A phenylalanine on one helix of the ribosomal subunit interface protein from unclassified Candidatus Micrarchaeota marks the site targeted here, a largely helical surface where nonpolar side chains lie among arginines and lysines. The binder is a 64-residue, three-helix miniprotein. All structures and binding effects described are computational predictions, not measurements.

Target sequence: MEIGYMVLRRIKRKARALRGKVFSKLGYVPANVTVSGLKAGEQVFQESVLEECRSSLRKIRKRVRASELKVHVKSSQRGKGRRFEIKGTVILVHGMLHASASDRDLYLALTRVLYELEHAAMHSRK

Starting binder: DEDDALARDLVRFAAHLLFRYGNGKAFRIAREIGEAILAASSDPEIRELARQLLEAIREMERRR

Co-folded model of the target and the binder:
């Protein structure tokens, strides 16, 4: 019983430091980001996915006038593992940017989509 | 409540470690967090978050 409390106290201090570093930027009005498709057991990752998407949309907005980023996650069982298919869409004033990727690793699939959208934004100007 | 807010932050931190790294160290840290919350919290919502975290760890370990 006491051991769990001491570990928790040490982790609380680290989480507060990390929260200040990773999540304290939430004082900025977040860009319009929609993340859909995470299943019930995957909802615990919703905030991490949103934070990556918000960071990406801020980068995109330095290049183009983008109003929204929509990300849809589809997961499927593949044997003993899971595969994630991710589709990303950036809504522009005059059009859209699209990217998709899949991977067994949710983070890698997401960052690949976001990288492609960022790259497309760099080259979409007249 | 400050303790409830911290418990939610710990779950988010643990989920982020699983999301970003998904390795043995991340599994151990996230599991310790989830188990500590279940041992310390009586809030049904917070306990459900911890349970989801622990189930996510089991799912990811099966994929290794």
């Amino acid at each position: 019983m006491e051991i769990g409390y001491m570990v928790l106290r040490r982790i609380k201090r680290k989480a507060r430091a990390l929260r200040g570093k990773v999540f304290s930027k939430l004082g900025y009005v977040p860009a319009n980001v929609t993340v859909s498709g995470l299943k019930a057991g995957e909802q615990v990752f919703q905030e991490s996915v949103l934070e990556e998407c918000r960071s990406s949309l801020r980068k995109i907005r330095k290049r183009v006038r983008a109003s929204e980023l929509k990300v849809h996650v589809k997961s499927s069982q593949r044997g003993k593992g899971r595969r994630f298919e991710i589709k990303g869409t950036v809504i522009l004033v005059h059009g859209m940017l699209h990217a998709s990727a899949s991977d067994r690793d949710l983070y890698l699939a997401l960052t690949r989509v976001l990288y492609e959208l960022e790259h497309a934004a760099m080259h979409s100007r007249k | 409540d400050e303790d409830d807010a911290l418990a939610r932050d710990l779950v988010r931190f643990a989920a982020h470690l699983l999301f970003r790294y998904g390795n043995g160290k991340a599994f151990r840290i996230a599991r310790e967090i989830g188990e500590a919350i279940l041992a310390a919290s009586s809030d049904p919502e917070i306990r459900e978050l911890a349970r989801q975290l622990l189930e996510a760890i089991r799912e990811m370990e099966r994929r290794r």

Binder helix 1 supplies most of the starting interface, with Ala15, Leu18 and Phe19 gathered around target Phe45. Helix 2 rests on target Leu8 and Ile11, while helix 3 reaches target Phe45 and Arg82. Each round modifies the running best, initially this design.

Given R20F+A56L, predicted binding drops. In the starting design, binder Arg20 hydrogen-bonds to and packs against target Tyr107, and binder Ala56 lies on target Phe45. The variant cannot be placed reliably. Loss of the hydrogen bond or crowding by leucine could be responsible, but the two are not separated.

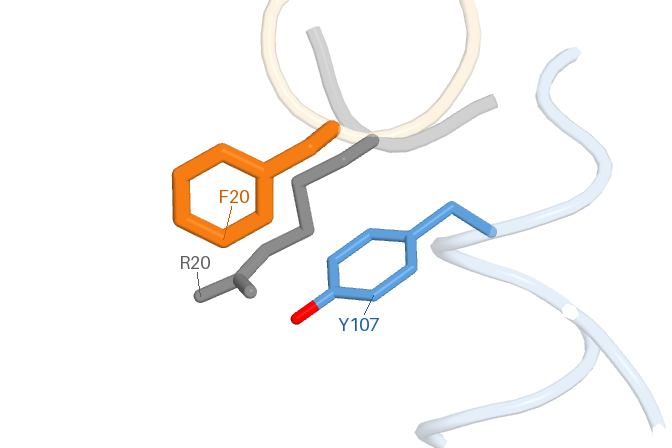
R20F overlaid on the earlier pose beside target Tyr107, with the old side chain gray, the new one orange and target residues blue. Dashes in these pictures mark polar contacts in a single prediction; the discussion ignores those that don't recur across predictions.

For the binder carrying A15L, modelled association is disfavored relative to the running best. Binder Ala15 fits against target Val44 and Phe45, whereas the leucine variant has no dependable pose. The space probably suits a methyl group better than a branched chain.

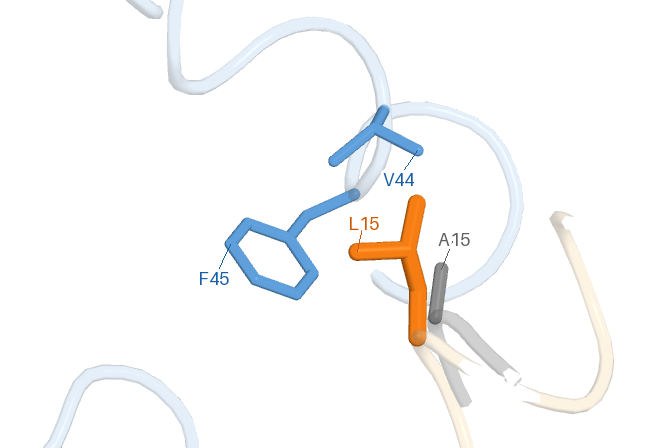
A15L overlaid on the earlier pose, with target Val44 and Phe45.

A15F leaves the design a weaker predicted binder. A ring at the same position, facing target Val44 and Phe45, also yields no reliable complex. Both replacements are hydrophobic, which points to size as the limit.

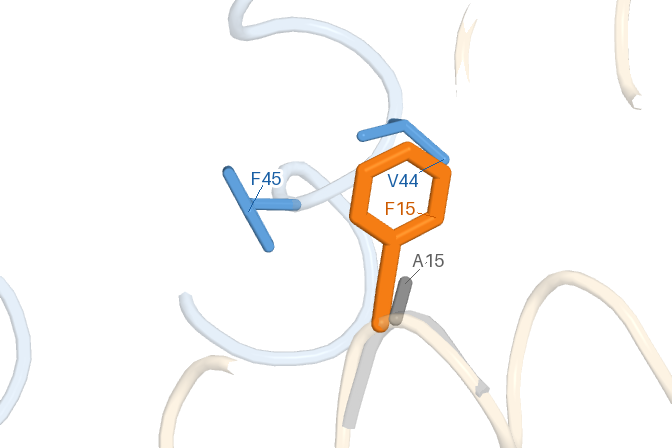
A15F overlaid on the earlier pose, with target Val44 and Phe45.

The D9H+A40E pair spares computed affinity and is not retained. Binder Asp9 forms a salt bridge with target Arg19; histidine hydrogen-bonds to that arginine instead and adds packing on target Phe23. Binder position 40 only grazes target Leu8 as either residue. With contacts both gained and lost elsewhere, the salt bridge appears replaceable.

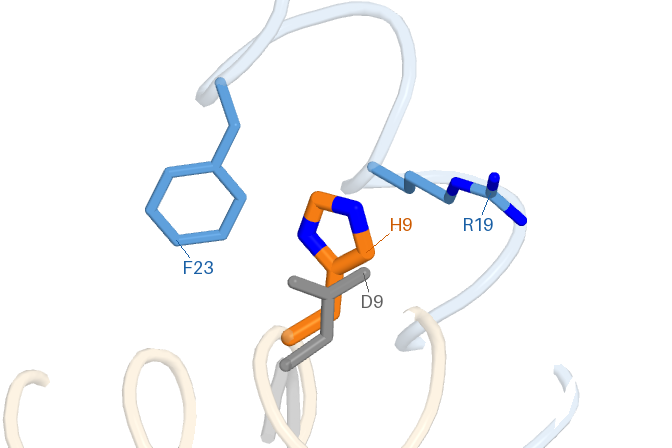
D9H with target Arg19 and Phe23.

With R63D, predicted binding falls. Binder Arg63, on helix 3, packs against target Gly81 and Arg82 despite the nearby like charge, and its backbone hydrogen-bonds to target Arg104. Aspartate might seem complementary, yet the variant's placement is uncertain, so opposite charge alone is apparently insufficient.

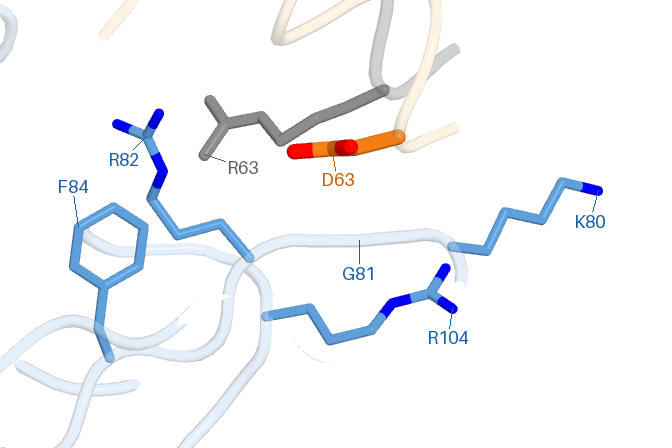
R63D with target Gly81, Arg82 and Arg104.

For L6I+F19Y, the running best is again favored in the model, and no trustworthy pose emerges. Binder Leu6 ordinarily packs on target Lys12, while binder Phe19 nestles among target Phe45, Ser48, Val49, Glu52, Leu106 and Tyr107. A hydroxyl may be costly in this largely nonpolar pocket, although isoleucine, which favors helices less than leucine, could also contribute.

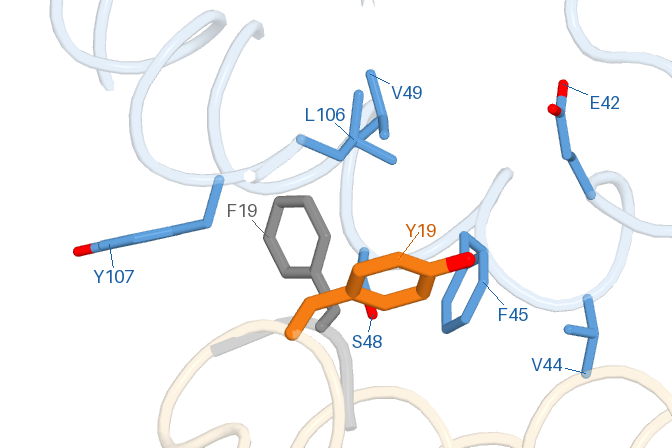
F19Y overlaid on the earlier pose, with target Phe45, Ser48, Val49, Leu106 and Tyr107.

D9G+H16D is expected to make a weaker binder. The substitutions replace the binder's partners for the salt bridge to target Arg19 and the hydrogen bond to target Ser48, and glycine can loosen helix 1. Without a reliable pose, neither change can be singled out.

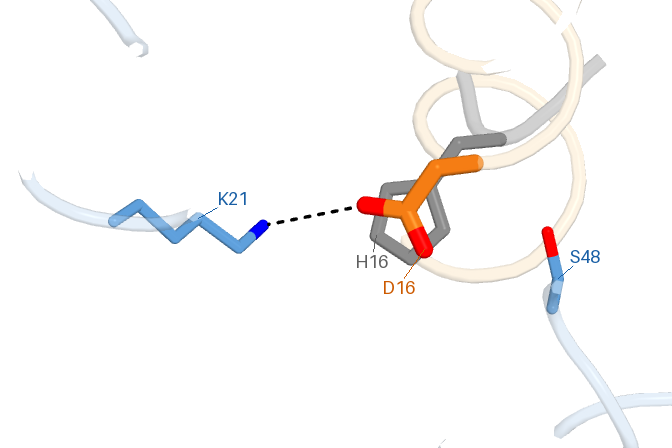
H16D with target Lys21 and Ser48.

The E59D substitution preserves predicted affinity, and the running best stands. On binder helix 3, aspartate keeps the salt bridge that glutamate makes with target Arg82, suggesting that either chain length can deliver the charge.

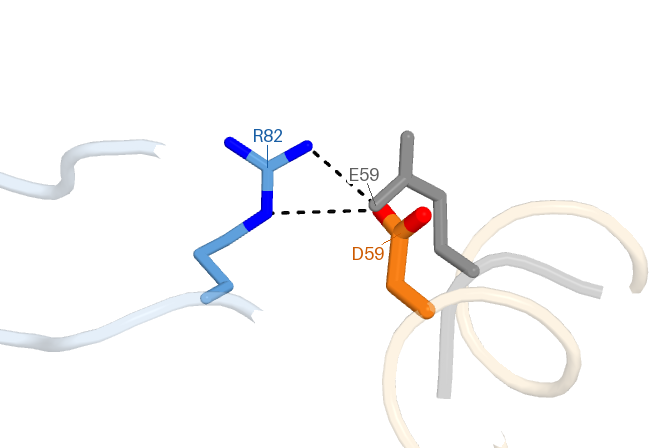
E59D with target Arg82.

Given R63N, modelled binding rises, and the variant becomes the running best. Binder Asn63 retains the packing on target Gly81 and Arg82 and the backbone hydrogen bond to target Arg104. Its side chain adds hydrogen bonds to the backbone of both arginines, and the like-charge pairing disappears. Since aspartate also removes the positive charge but fares worse, the benefit plausibly depends on the neutral amide, which can donate hydrogen bonds as well as accept them.

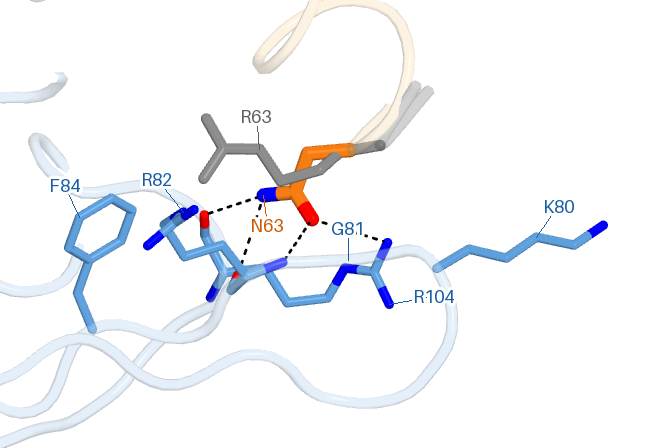
R63N with target Gly81, Arg82 and Arg104.

For the binder carrying D9E+F13W, predicted association is on par with the running best, which is kept. Binder position 9 trades its salt bridge with target Arg19 for one with Lys12. At binder position 13, phenylalanine touches target Leu18, whereas tryptophan spreads over target Ala15, Arg19, Val22 and Phe23. Binder Leu10 meanwhile loses packing on target Ile11 and Ala15, which may offset the broader coverage.

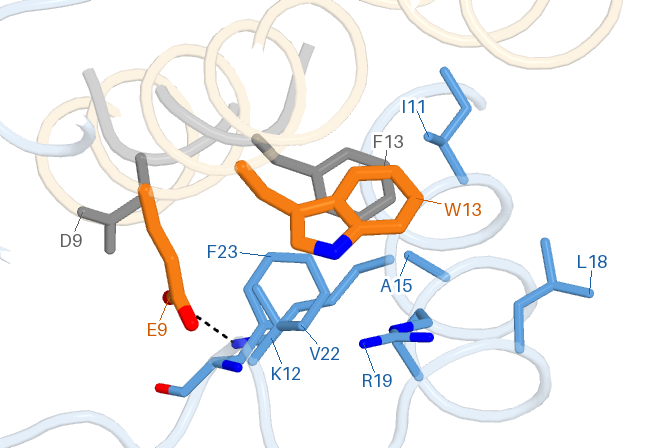
F13W and D9E with target Lys12, Ala15, Leu18, Arg19, Val22 and Phe23.

G22Q leaves the design a weaker binder by prediction. Binder Gly22, in the loop after helix 1, has no persistent target contact, while glutamine hydrogen-bonds to target Asp105. That gain does not explain the decline; the loop may need a backbone conformation that glycine adopts more readily.

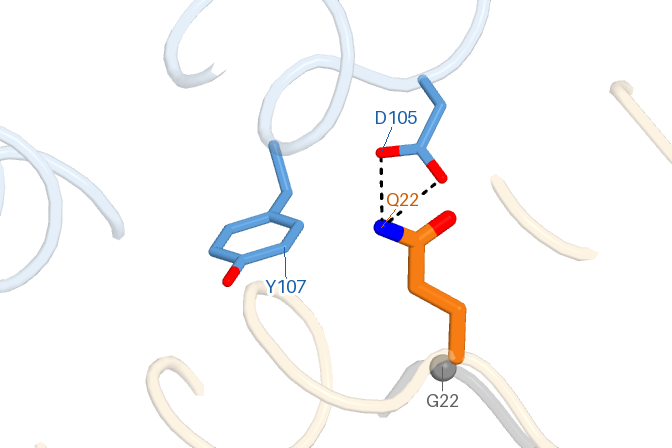
G22Q with target Asp105 and Tyr107.

The L18I+E32Q pair boosts computed affinity, and both substitutions are carried forward. Binder Ile18 packs on target Phe45, as leucine does. On binder helix 2, Glu32 lies against target Val7, whereas Gln32 only brushes target Ile11. A subtly better fit or one less charge beside a nonpolar surface might help, but the contacts do not reveal which matters.

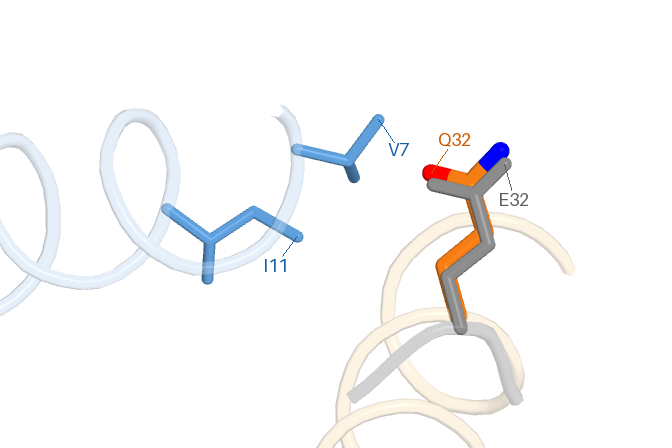
E32Q with target Val7 and Ile11.

With D43N, predicted binding rises, giving a new running best. Neither residue at this binder loop position makes steady contact with the target. Elsewhere, binder Asp3 gains packing on target Tyr5 and a salt bridge with target Arg9, and binder Leu6 reaches target Leu8. Binder Asp9 loses its bridge to target Arg19, and binder Leu10 gives up some packing. The effect seems indirect, perhaps a slight reseating of the helices.

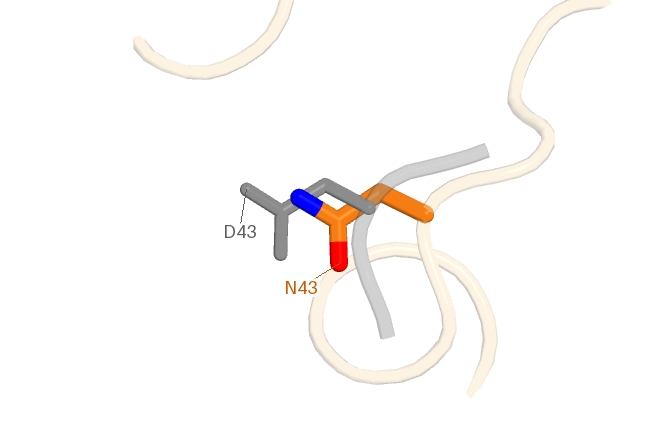
D43N, with no target residue near enough to be drawn.

For H16D, now tested alone, modelled association is disfavored relative to the running best. Aspartate keeps the hydrogen bond from binder position 16 to target Ser48 but loses histidine's packing there. Binder Asp9 and Phe13 also lose contact with target Phe23, and binder Leu6 with target Leu8. The position thus seems to need the ring's bulk or neutrality as well as a hydrogen bond.

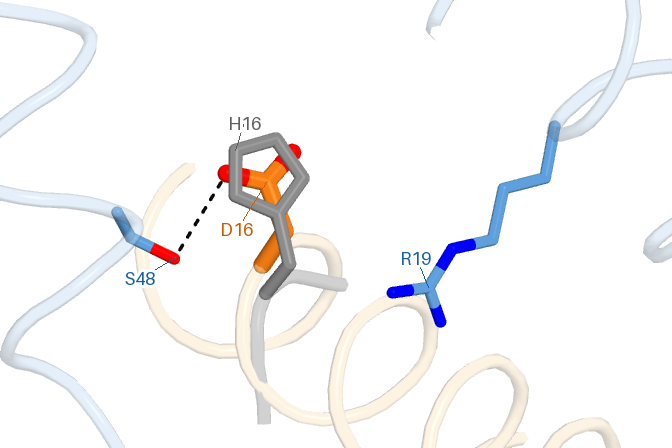
H16D with target Arg19 and Ser48.

M60S leaves an equally good predicted binder and is not adopted. Binder Met60, on helix 3, packs on target Phe45, which serine scarcely reaches. This contact appears dispensable, although new packing of binder Phe13 on target Leu18 and binder His16 on target Phe23 may compensate.

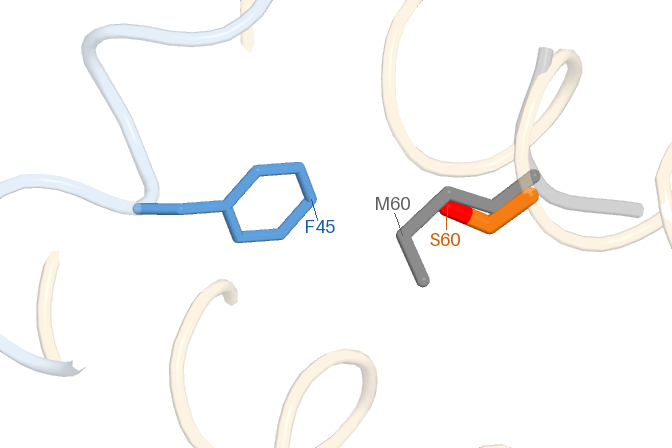
M60S with target Phe45.

The F19G substitution severely compromises predicted affinity, and no credible pose remains. It removes the binder ring that fills the pocket lined by target Phe45, Val49, Leu106 and Tyr107, and puts a flexible residue into helix 1. The large loss is consistent with Phe19 anchoring the interface.

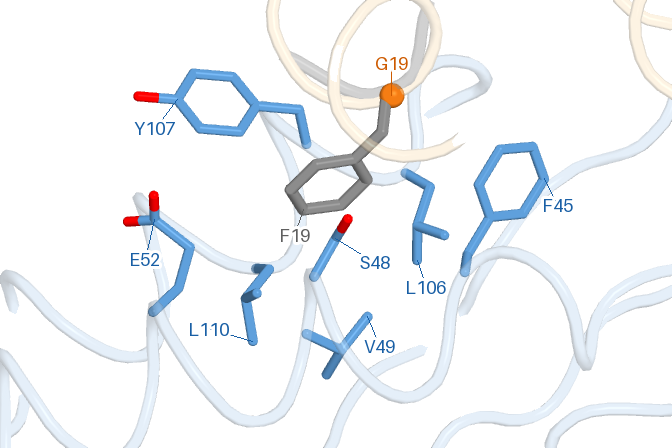
F19G overlaid on the earlier pose, with target Phe45, Ser48, Val49, Glu52, Leu106, Tyr107 and Leu110.

The best design overall carries L18I+E32Q+D43N+R63N. It is predicted to bind far better than the starting design, with a confidently modelled interface.

Final binder: DEDDALARDLVRFAAHLIFRYGNGKAFRIARQIGEAILAASSNPEIRELARQLLEAIREMERNR

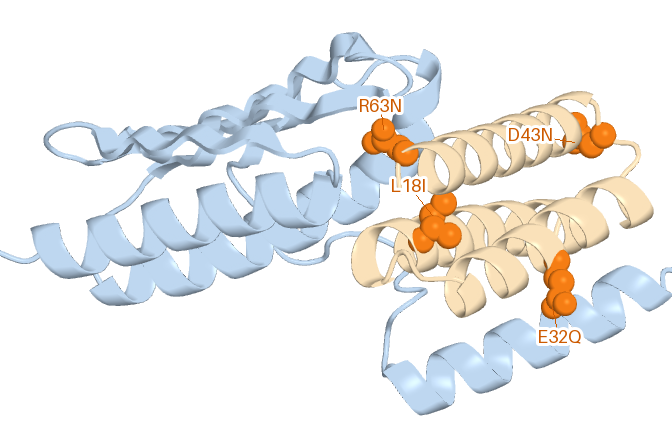
The final complex, with the target pale blue, the binder pale orange and side chains that differ from the start as orange spheres.

For this target, the predictions favor a close nonpolar fit around its Phe45: phenylalanine at binder position 19, a small alanine at 15 and an aliphatic residue at 18. Around that core, they favor histidine at binder position 16 against target Ser48, and asparagine at 63 to engage the backbone of target Arg82 and Arg104. The best model also keeps binder Arg20 on target Tyr107, an acid at binder position 59, and neutral amides at 32 and 43, although only the amide at 43 is tested alone. Binder positions 9, 13 and 60 appear more permissive. The predictions argue against bulk at binder position 15, aspartate at 16 or 63, glutamine in place of Gly22 and, most strongly, removal of the ring at 19.